The target is a TonB C-terminal domain-containing protein from Flavipsychrobacter stenotrophus: MKYLFLVATLTISSVASAQTTPPGGVSITQAGPKSPDSNGKTVYSFVEEMPGPSVDILEFLAKNIVYPDSARRRNIQGRVAIQFVVNEDGSLSDFKVVRGLGYGCDQEAIRVLKSMPLWKQAKQNGKAVKVLYTQPITFKLQ

The starting binder is an antibody Fv: VH: EVQLVESGGGLVKPGGSLKLSCAASGFDFDFYWMSWVRQSPEKRLEWVATIFGPDGGGYYPDSVKGRFTISRDNAKNTLYLQMSSLRSDDTAIYYCTRIYIQYRVIDYWGQGTILTVSS VL: DIVVTQSPKFMSTSAGDRVSITCKARQDIGDYLNWYQQKPGQSPKLLIYRASNRFTGVPDRFTGSGSGTDFTLTISSVQSEDVADYFCQQMNRFPLTFGAGTKLELK

A model of the two together, with the target as the first chain:
């Protein structure tokens, strides 16, 4: 039996269900599955020290999201999931909508993420590395 | 309300196997990292496994690597821990936990299921 | 592995007293230090995240402070429902590690 069938649906810190249990798992001292970014550079799915926002992300989103008029008028609410690469320097790139809401919400989610200060670097064995990260963003009307 | 309900604990002899389950409800299970943490009879807490998503493998400390396998079924909102080659020092209460990774915190714990490894 | 060392191991105090529990990390973990409360017969529950942020529903008599390597949980006026074990936990990097715990009792 092969280790892990992948179903590519990416969400906050989780992905679409694999249909098999991985044999024995992966030691935390070894970087997880990798793929290239848009420039052919190695990107990991997990590492010993994961990246993260340098600010309180819920506060940042609450302050900086501009609810799209189209979505507000139609009472559109829900979560958008945006996948991107966190680079060695903490910059974000290669944005992809993996779960959309439409009505301008997807574009607004990307805009706000792009406006964030640099993220904390991911590290493996003390070295800064690129990591694939999925951030959900909640659109909720009060 | 967030609920995490573990099951599958019991008495096992050394070298045996057991599979734990955790039924999750009250939140979008797919969006969260899930983890198992155990508490020894001496009340020490030890992280034993984390899963980031269905296409990623589980992560483990050296104490359980190669013996434990974490997995999840997002269609059933269920987290699993397959344990094999069990030893007496695996005796513990096993908690299903939810990780809110943006804050790097375990924000919810289940009630626990008891594993006893004894001859 | 980032060892976190918690003290004291045991504390007996009177209702209304101010108490402090310390947690020391062997290396700089920024503010990625969490505190959990475990009342008798219950599972742990989140108390403080990221050194100083109270989780929803946590009374304001609980205060977390510190950064880097030295962290403190303070209970400004201990009440009977605060009888519990308290654990610190670092989440700066894997493997995740917990302090050995502090048992708080009332006299």

The site combines a strand surface (R79, A81, R99 and Y133 to P136), a loop running through F46, E48 and M50, and the start of a helix, where D56 leads into I57 and L58. VH F31 lies on the strands, CDR-H3 reaches the helix, and CDR-L3 meets E48. Binder residues carry the prefix VH or VL, all others belong to the target, and numbering is sequential along each chain. Every structure and every change in binding here is computed from a predicted complex, not measured. Each candidate is made from, and compared with, the best design so far, called the template.

The first candidate combines VH G58V with VL Y32W, and predicted binding is much weaker. In the template, VH G58 grazes V26 and VL Y32 rests against K120. The candidate cannot be placed reliably on the target, so its contacts offer no explanation.

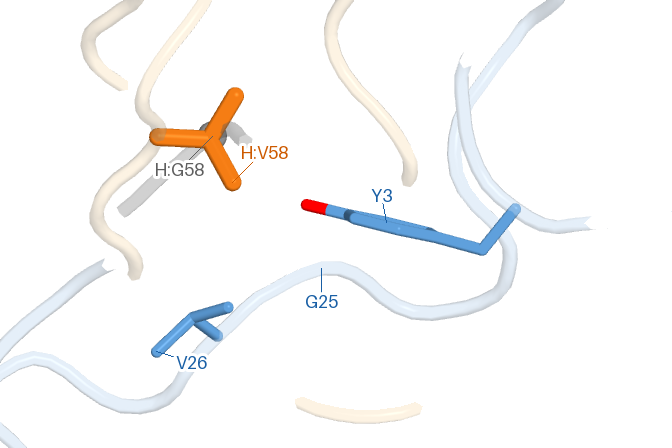
VH G58V overlaid on the template's pose near Y3, G25 and V26, with the old side chain gray, the new one orange and target residues blue. In every panel, a dashed line is a polar contact in that particular model; the text counts only contacts that most of the models share.

With VH F31L and VH Y103A, predicted binding is reduced. The VH F31 ring covers R79, A81, R99 and P136, whereas leucine reaches only the arginines. Alanine gives up the hydrogen bond from VH Y103 to D56 and its contact with L58. Both mutations uncover target surface, which probably outweighs new contacts with I28 in the shifted pose.

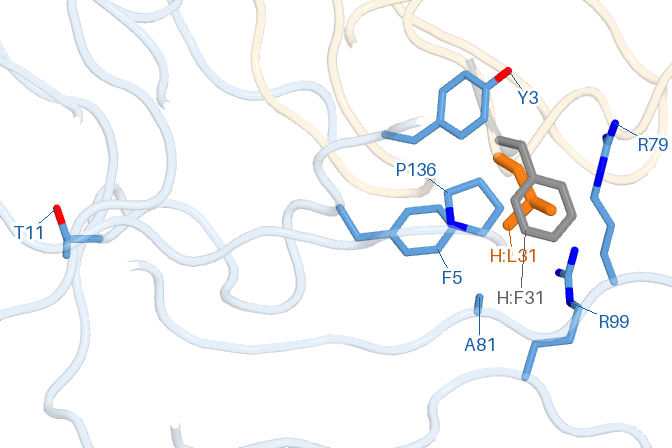
VH F31L with R79, A81, R99 and P136.

VH Y59F together with VL F94D makes predicted binding far weaker. VH Y59 normally lies against I28 and F46, while VL F94 forms a backbone-to-backbone hydrogen bond with E48. No dependable pose emerges, though repulsion between the new aspartate and the acidic E48 is one possible cause.

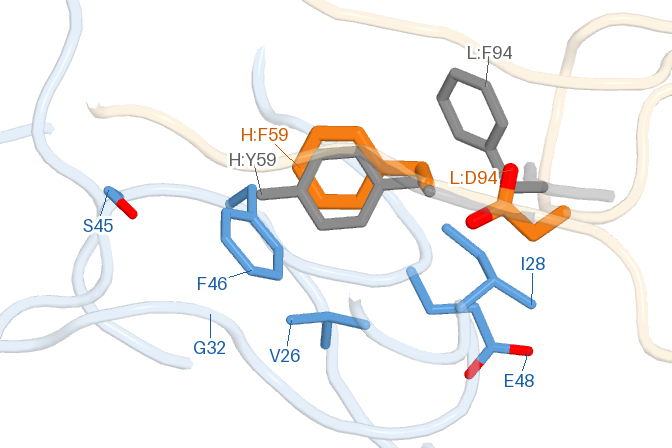
VH Y59F and VL F94D overlaid on the template's pose, with I28, S45, F46 and E48.

VH D55E and VH Y100T leave predicted binding essentially unchanged. Neither acid at VH 55 holds on to the target, and threonine gives up only a glancing contact between VH Y100 and L58. The pose moves and VH Q102 loses its hydrogen bond to Y133, at little apparent cost. The starting design remains the template.

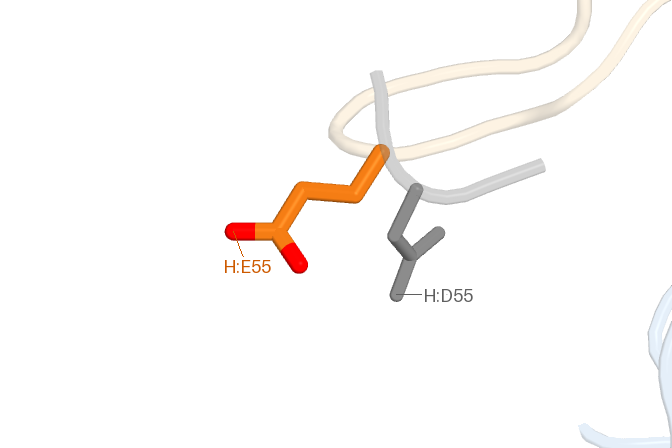
VH D55E, with the template laid onto the new pose and no target residue close enough to draw.

The candidate carrying VH F31W and VL F94N has weaker predicted binding. Tryptophan covers the same strand residues as phenylalanine, and asparagine keeps the backbone bond to E48 while adding hydrogen bonds to the backbone of V47 and E48. These contacts do not explain the decline. VH Q102 loses its bond to Y133 as the pose shifts, but the previous candidate tolerates that loss.

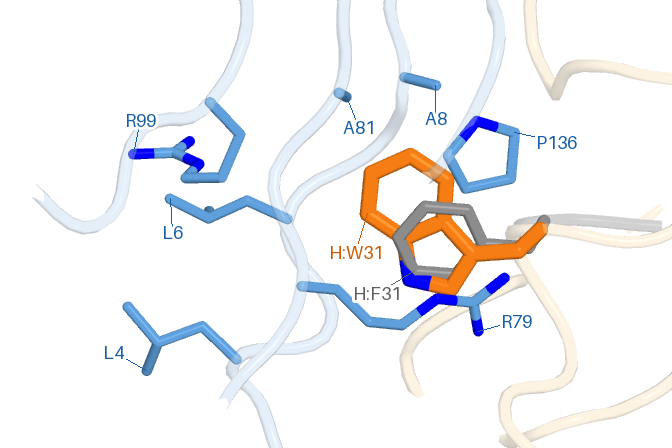
VH F31W beside R79, A81, R99 and P136.

Pairing VH F31T with VH G53L reduces predicted binding. Leucine reaches T134, where glycine has no lasting contact, but the small, polar threonine only brushes R79, A81, R99 and P136. Losing the broad ring across this patch seems to cost more than the leucine returns.

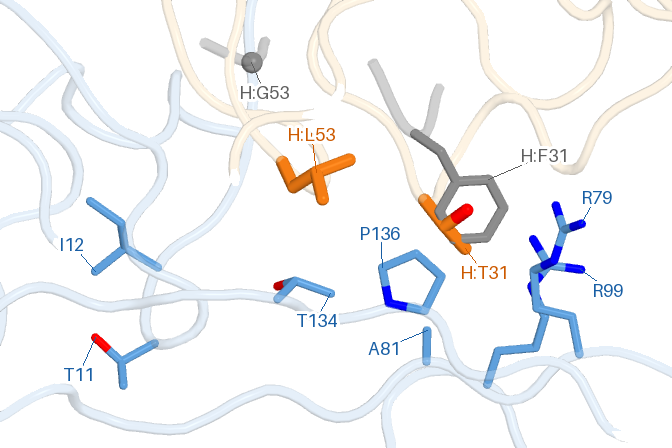
VH F31T and VH G53L with R79, A81, R99, T134 and P136.

With VH F52L and VH D55G, both in CDR-H2, predicted binding is stronger. Leucine retains the contact with F46 and adds S45, while VH 55 stays clear of the target. The binder resettles, bringing VH W47 and VL P95 against I28 and VH Y59 against V26. A smaller side chain and a more flexible loop may allow a closer fit. This candidate becomes the template.

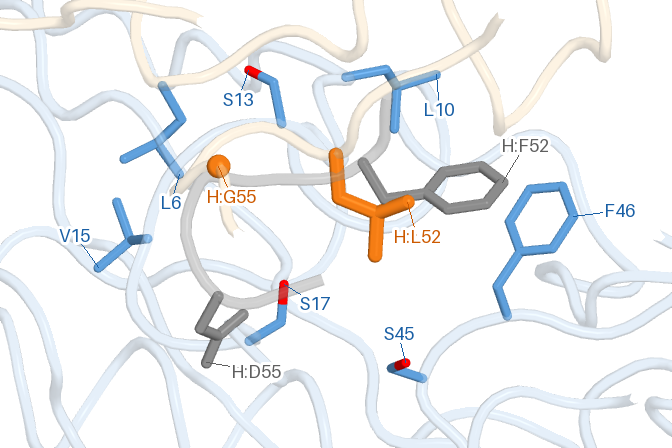
VH F52L and VH D55G, with target residues including S45 and F46.

VH F31Y and VH Y100F add a hydroxyl to one ring and take it from another, and predicted binding is improved. VH Y31 keeps the contacts with R79, R99 and P136. VH F100 settles against L58, which tyrosine only skims, plausibly because a fully nonpolar ring suits a leucine neighbour. Although VH L52 slips off S45 and VH Q102 off Y133, both mutations are carried forward.

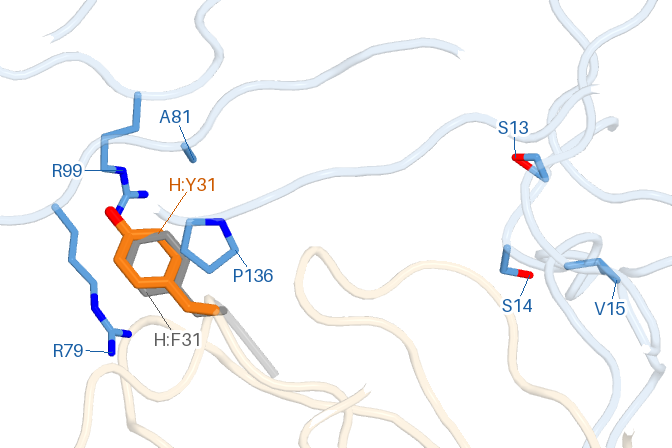
VH F31Y near R79, A81, R99 and P136.

For VH F100L, VH R104G and VL R50W together, predicted binding is sharply reduced. VH 100 loses L58, VH 104 loses its hydrogen bond to the M50 backbone, and VH Q102 moves from I57 to P53. Tryptophan removes a positive charge near K120 and touches S54 and V55, and VH Y103 gains contacts on the helix. These gains apparently cannot offset the disturbance to CDR-H3.

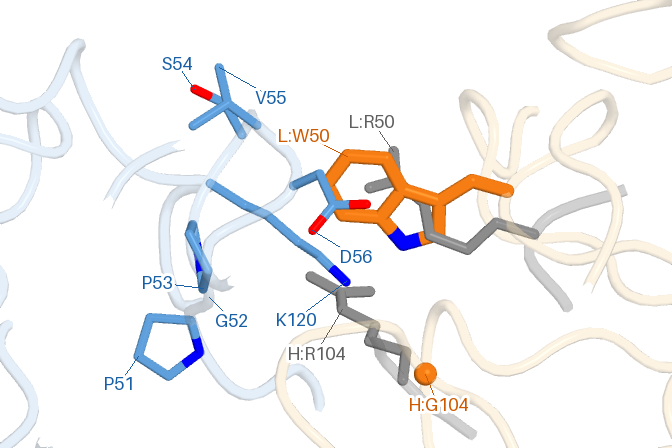
VL R50W and VH R104G with K120 and the stretch from P51 to D56.

Within CDR-H3, VH F100V, VH Q102L and VH Y103I give much weaker predicted binding. VH L102 adds P53 and Y133 to the contacts with I57 and Q135, but cannot make glutamine's hydrogen bond to Q135. Valine and isoleucine both lose L58, and the bond to D56 disappears. Short, branched side chains probably lack the reach of the rings they replace.

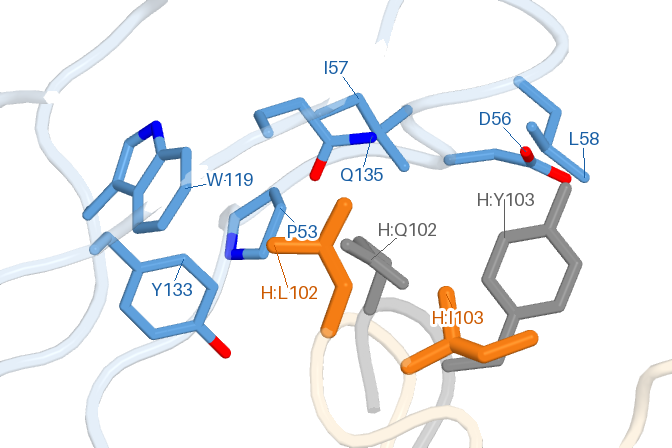
VH Q102L and VH Y103I with P53, D56, I57, L58, Y133 and Q135.

When VH Y32F accompanies VH Y103H, predicted binding is weaker. Either ring at VH 32 only grazes R79. Histidine keeps L58 but neither touches nor bonds to D56, which makes VH 103 the likelier cause and suggests that tyrosine's length and hydroxyl matter along with its ring.

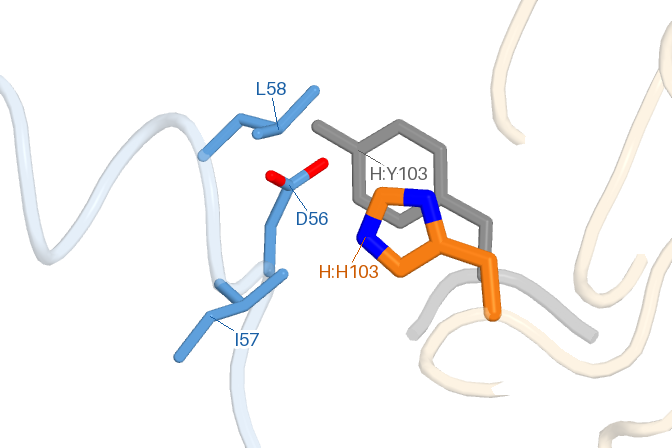
VH Y103H beside D56, I57 and L58.

VH R104Q with VL D31E yields stronger predicted binding. Glutamine preserves arginine's hydrogen bond to the M50 backbone and adds one to K120. A neutral amide can accept a bond from lysine, so it is probably a better neighbour than another positive charge. VL 31 loses its faint contact with K120, and VH Q102 regains Y133. Both mutations enter the template.

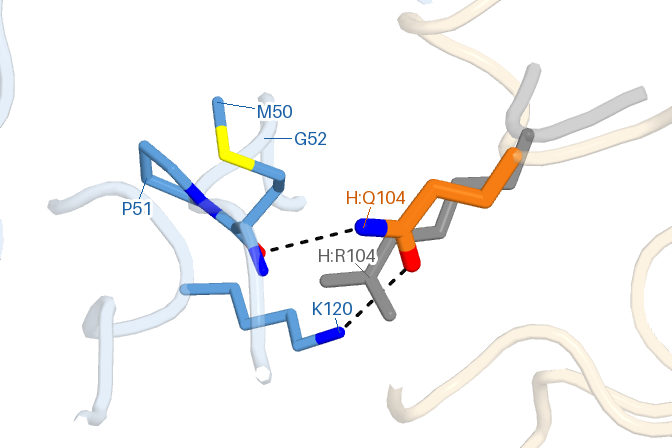
VH R104Q with M50, P51, G52 and K120.

After VH Y31S and VH P54K, predicted binding is greatly reduced. In this template VH Y31 lies across R79, R99 and P136 and hydrogen-bonds to R99, while VH P54 has no stable contact. The candidate's placement is uncertain, so any cause is a guess: serine removes the ring, and lysine may bring positive charge too near the arginines.

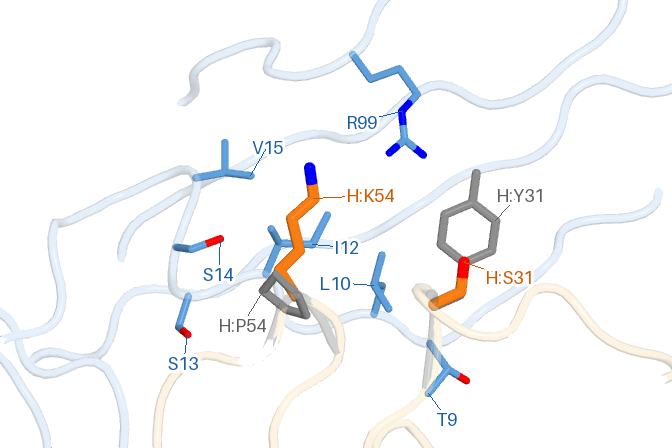
VH Y31S and VH P54K overlaid on the template's pose, with R99 and I12 to V15.

The combination of VH Y59K, VH I101L and VL F94V has far weaker predicted binding. Lysine keeps F46 but loses the tyrosine's contacts with V26 and G32. Valine keeps the backbone bond to E48 but loses the ring's contacts with I28 and F46. VH L101 sits more firmly on Y133 than isoleucine does, which seems a poor trade for the aromatic cover on the target's loops.

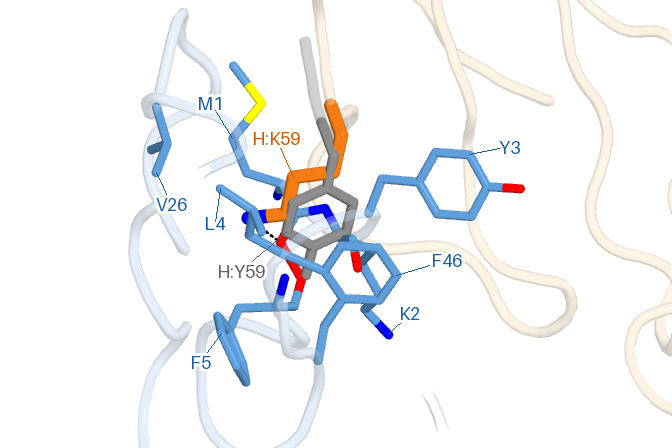
VH Y59K with V26, F46 and M1 to F5.

With VH G53L, VH P54F and VL N92D, predicted binding is improved. Two previously idle CDR-H2 positions now lie on the strands: VH L53 on T134 and P136, and VH F54 on A81, V98, R99 and T134. VH Y59 gains a hydrogen bond to S45, while VH Y31 loses its bond to R99. VL D92 trades a hydrogen bond to K120 for a place near the like-charged E49, so the new hydrophobic cover is the likelier source of the gain. All three mutations are kept.

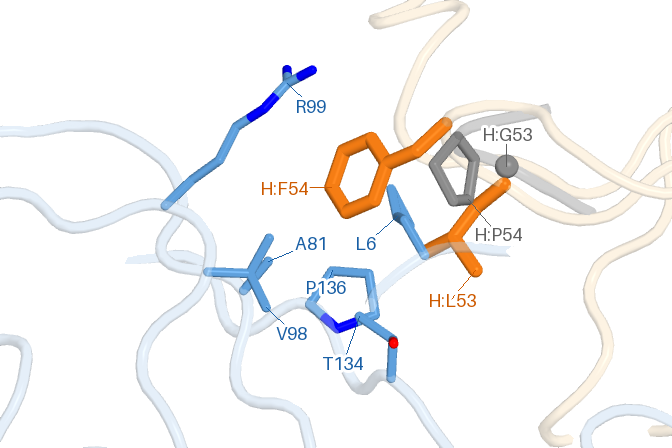
VH P54F and VH G53L with A81, V98, R99, T134 and P136, the template laid onto the new pose.

VH Y31F plus VH Y103I reduces predicted binding. Phenylalanine adds A81 and R99 to the tyrosine's contacts with R79 and P136. Isoleucine, however, again loses D56 and L58, and VH Q102 comes away from Q135, so the damage probably lies in CDR-H3.

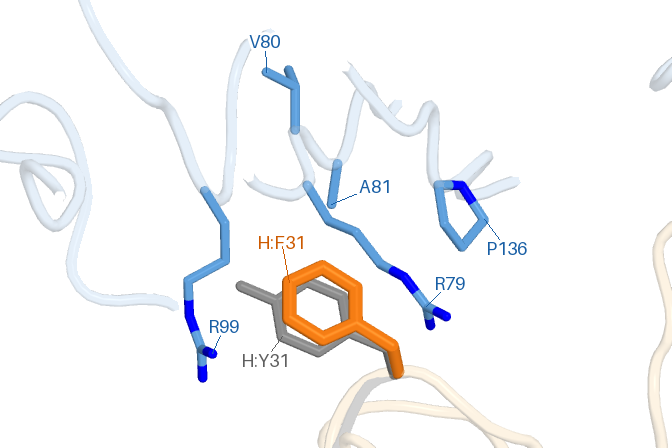
VH Y31F with R79, A81, R99 and P136, the template laid onto the new pose.

On introducing VH F54L and VH Y103P, predicted binding is much weaker. Leucine only skims V98 and T134 and no longer reaches A81 or R99. Proline loses D56 and L58 and may also bend CDR-H3, since VH Q102 leaves both I57 and Q135. Contact thus thins on the strands and the helix at once.

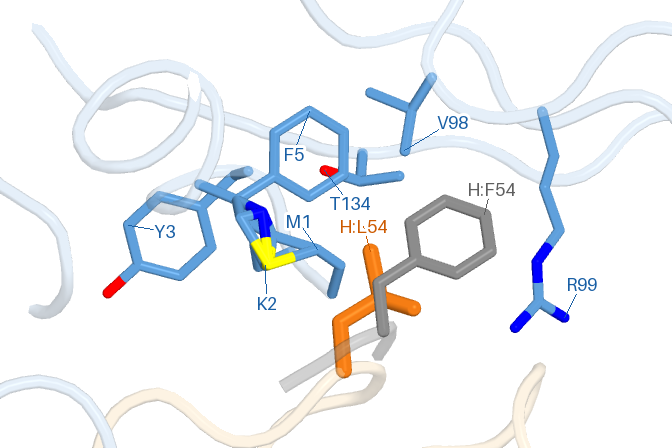
VH F54L near V98, R99 and T134.

The best design overall is the template produced by VH G53L, VH P54F and VL N92D. It also carries VH F31Y, VH F52L, VH D55G, VH Y100F, VH R104Q and VL D31E. Its interface is modelled with confidence, and its predicted binding is much stronger than that of the starting design.

Its sequence is: VH: EVQLVESGGGLVKPGGSLKLSCAASGFDFDYYWMSWVRQSPEKRLEWVATILLFGGGGYYPDSVKGRFTISRDNAKNTLYLQMSSLRSDDTAIYYCTRIFIQYQVIDYWGQGTILTVSS VL: DIVVTQSPKFMSTSAGDRVSITCKARQDIGEYLNWYQQKPGQSPKLLIYRASNRFTGVPDRFTGSGSGTDFTLTISSVQSEDVADYFCQQMDRFPLTFGAGTKLELK

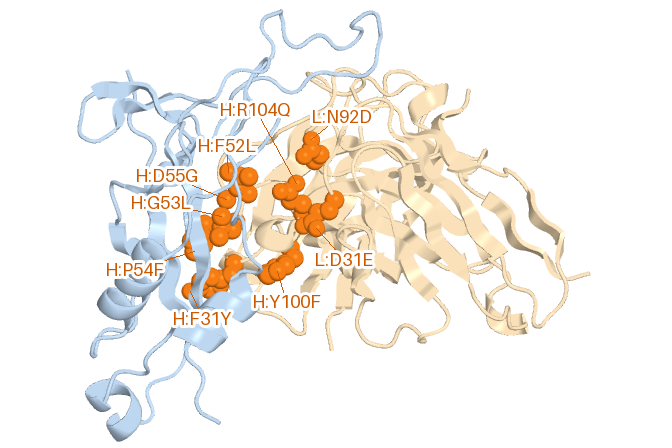
The final complex, with the target pale blue, the binder pale orange and side chains that differ from the start as orange spheres.

Because every candidate carries several mutations, preferences at single positions are inferences. On the strands, the predictions favor broad hydrophobic cover: tyrosine or phenylalanine at VH 31 and phenylalanine at VH 54, alongside leucine at VH 53. At the edge of this patch, VH D28 and VH D30 form salt bridges with R79 and R99. At the helix, they favor phenylalanine at VH 100 against L58, and tyrosine at VH 103 to touch L58 and bond to D56. Glutamine suits VH 102, bonding to Y133 and Q135, and VH 104, bonding to K120. Around F46, they favor leucine at VH 52 and rings at VH 59 and VL 94, with the VL 94 backbone bonded to E48.

The predictions argue against replacing VH Y103 or VL F94, shrinking the rings at VH 31 or VH 54, and putting lysine at VH 54 or VH 59. Extra contacts elsewhere generally fail to make up for losing these aromatic side chains.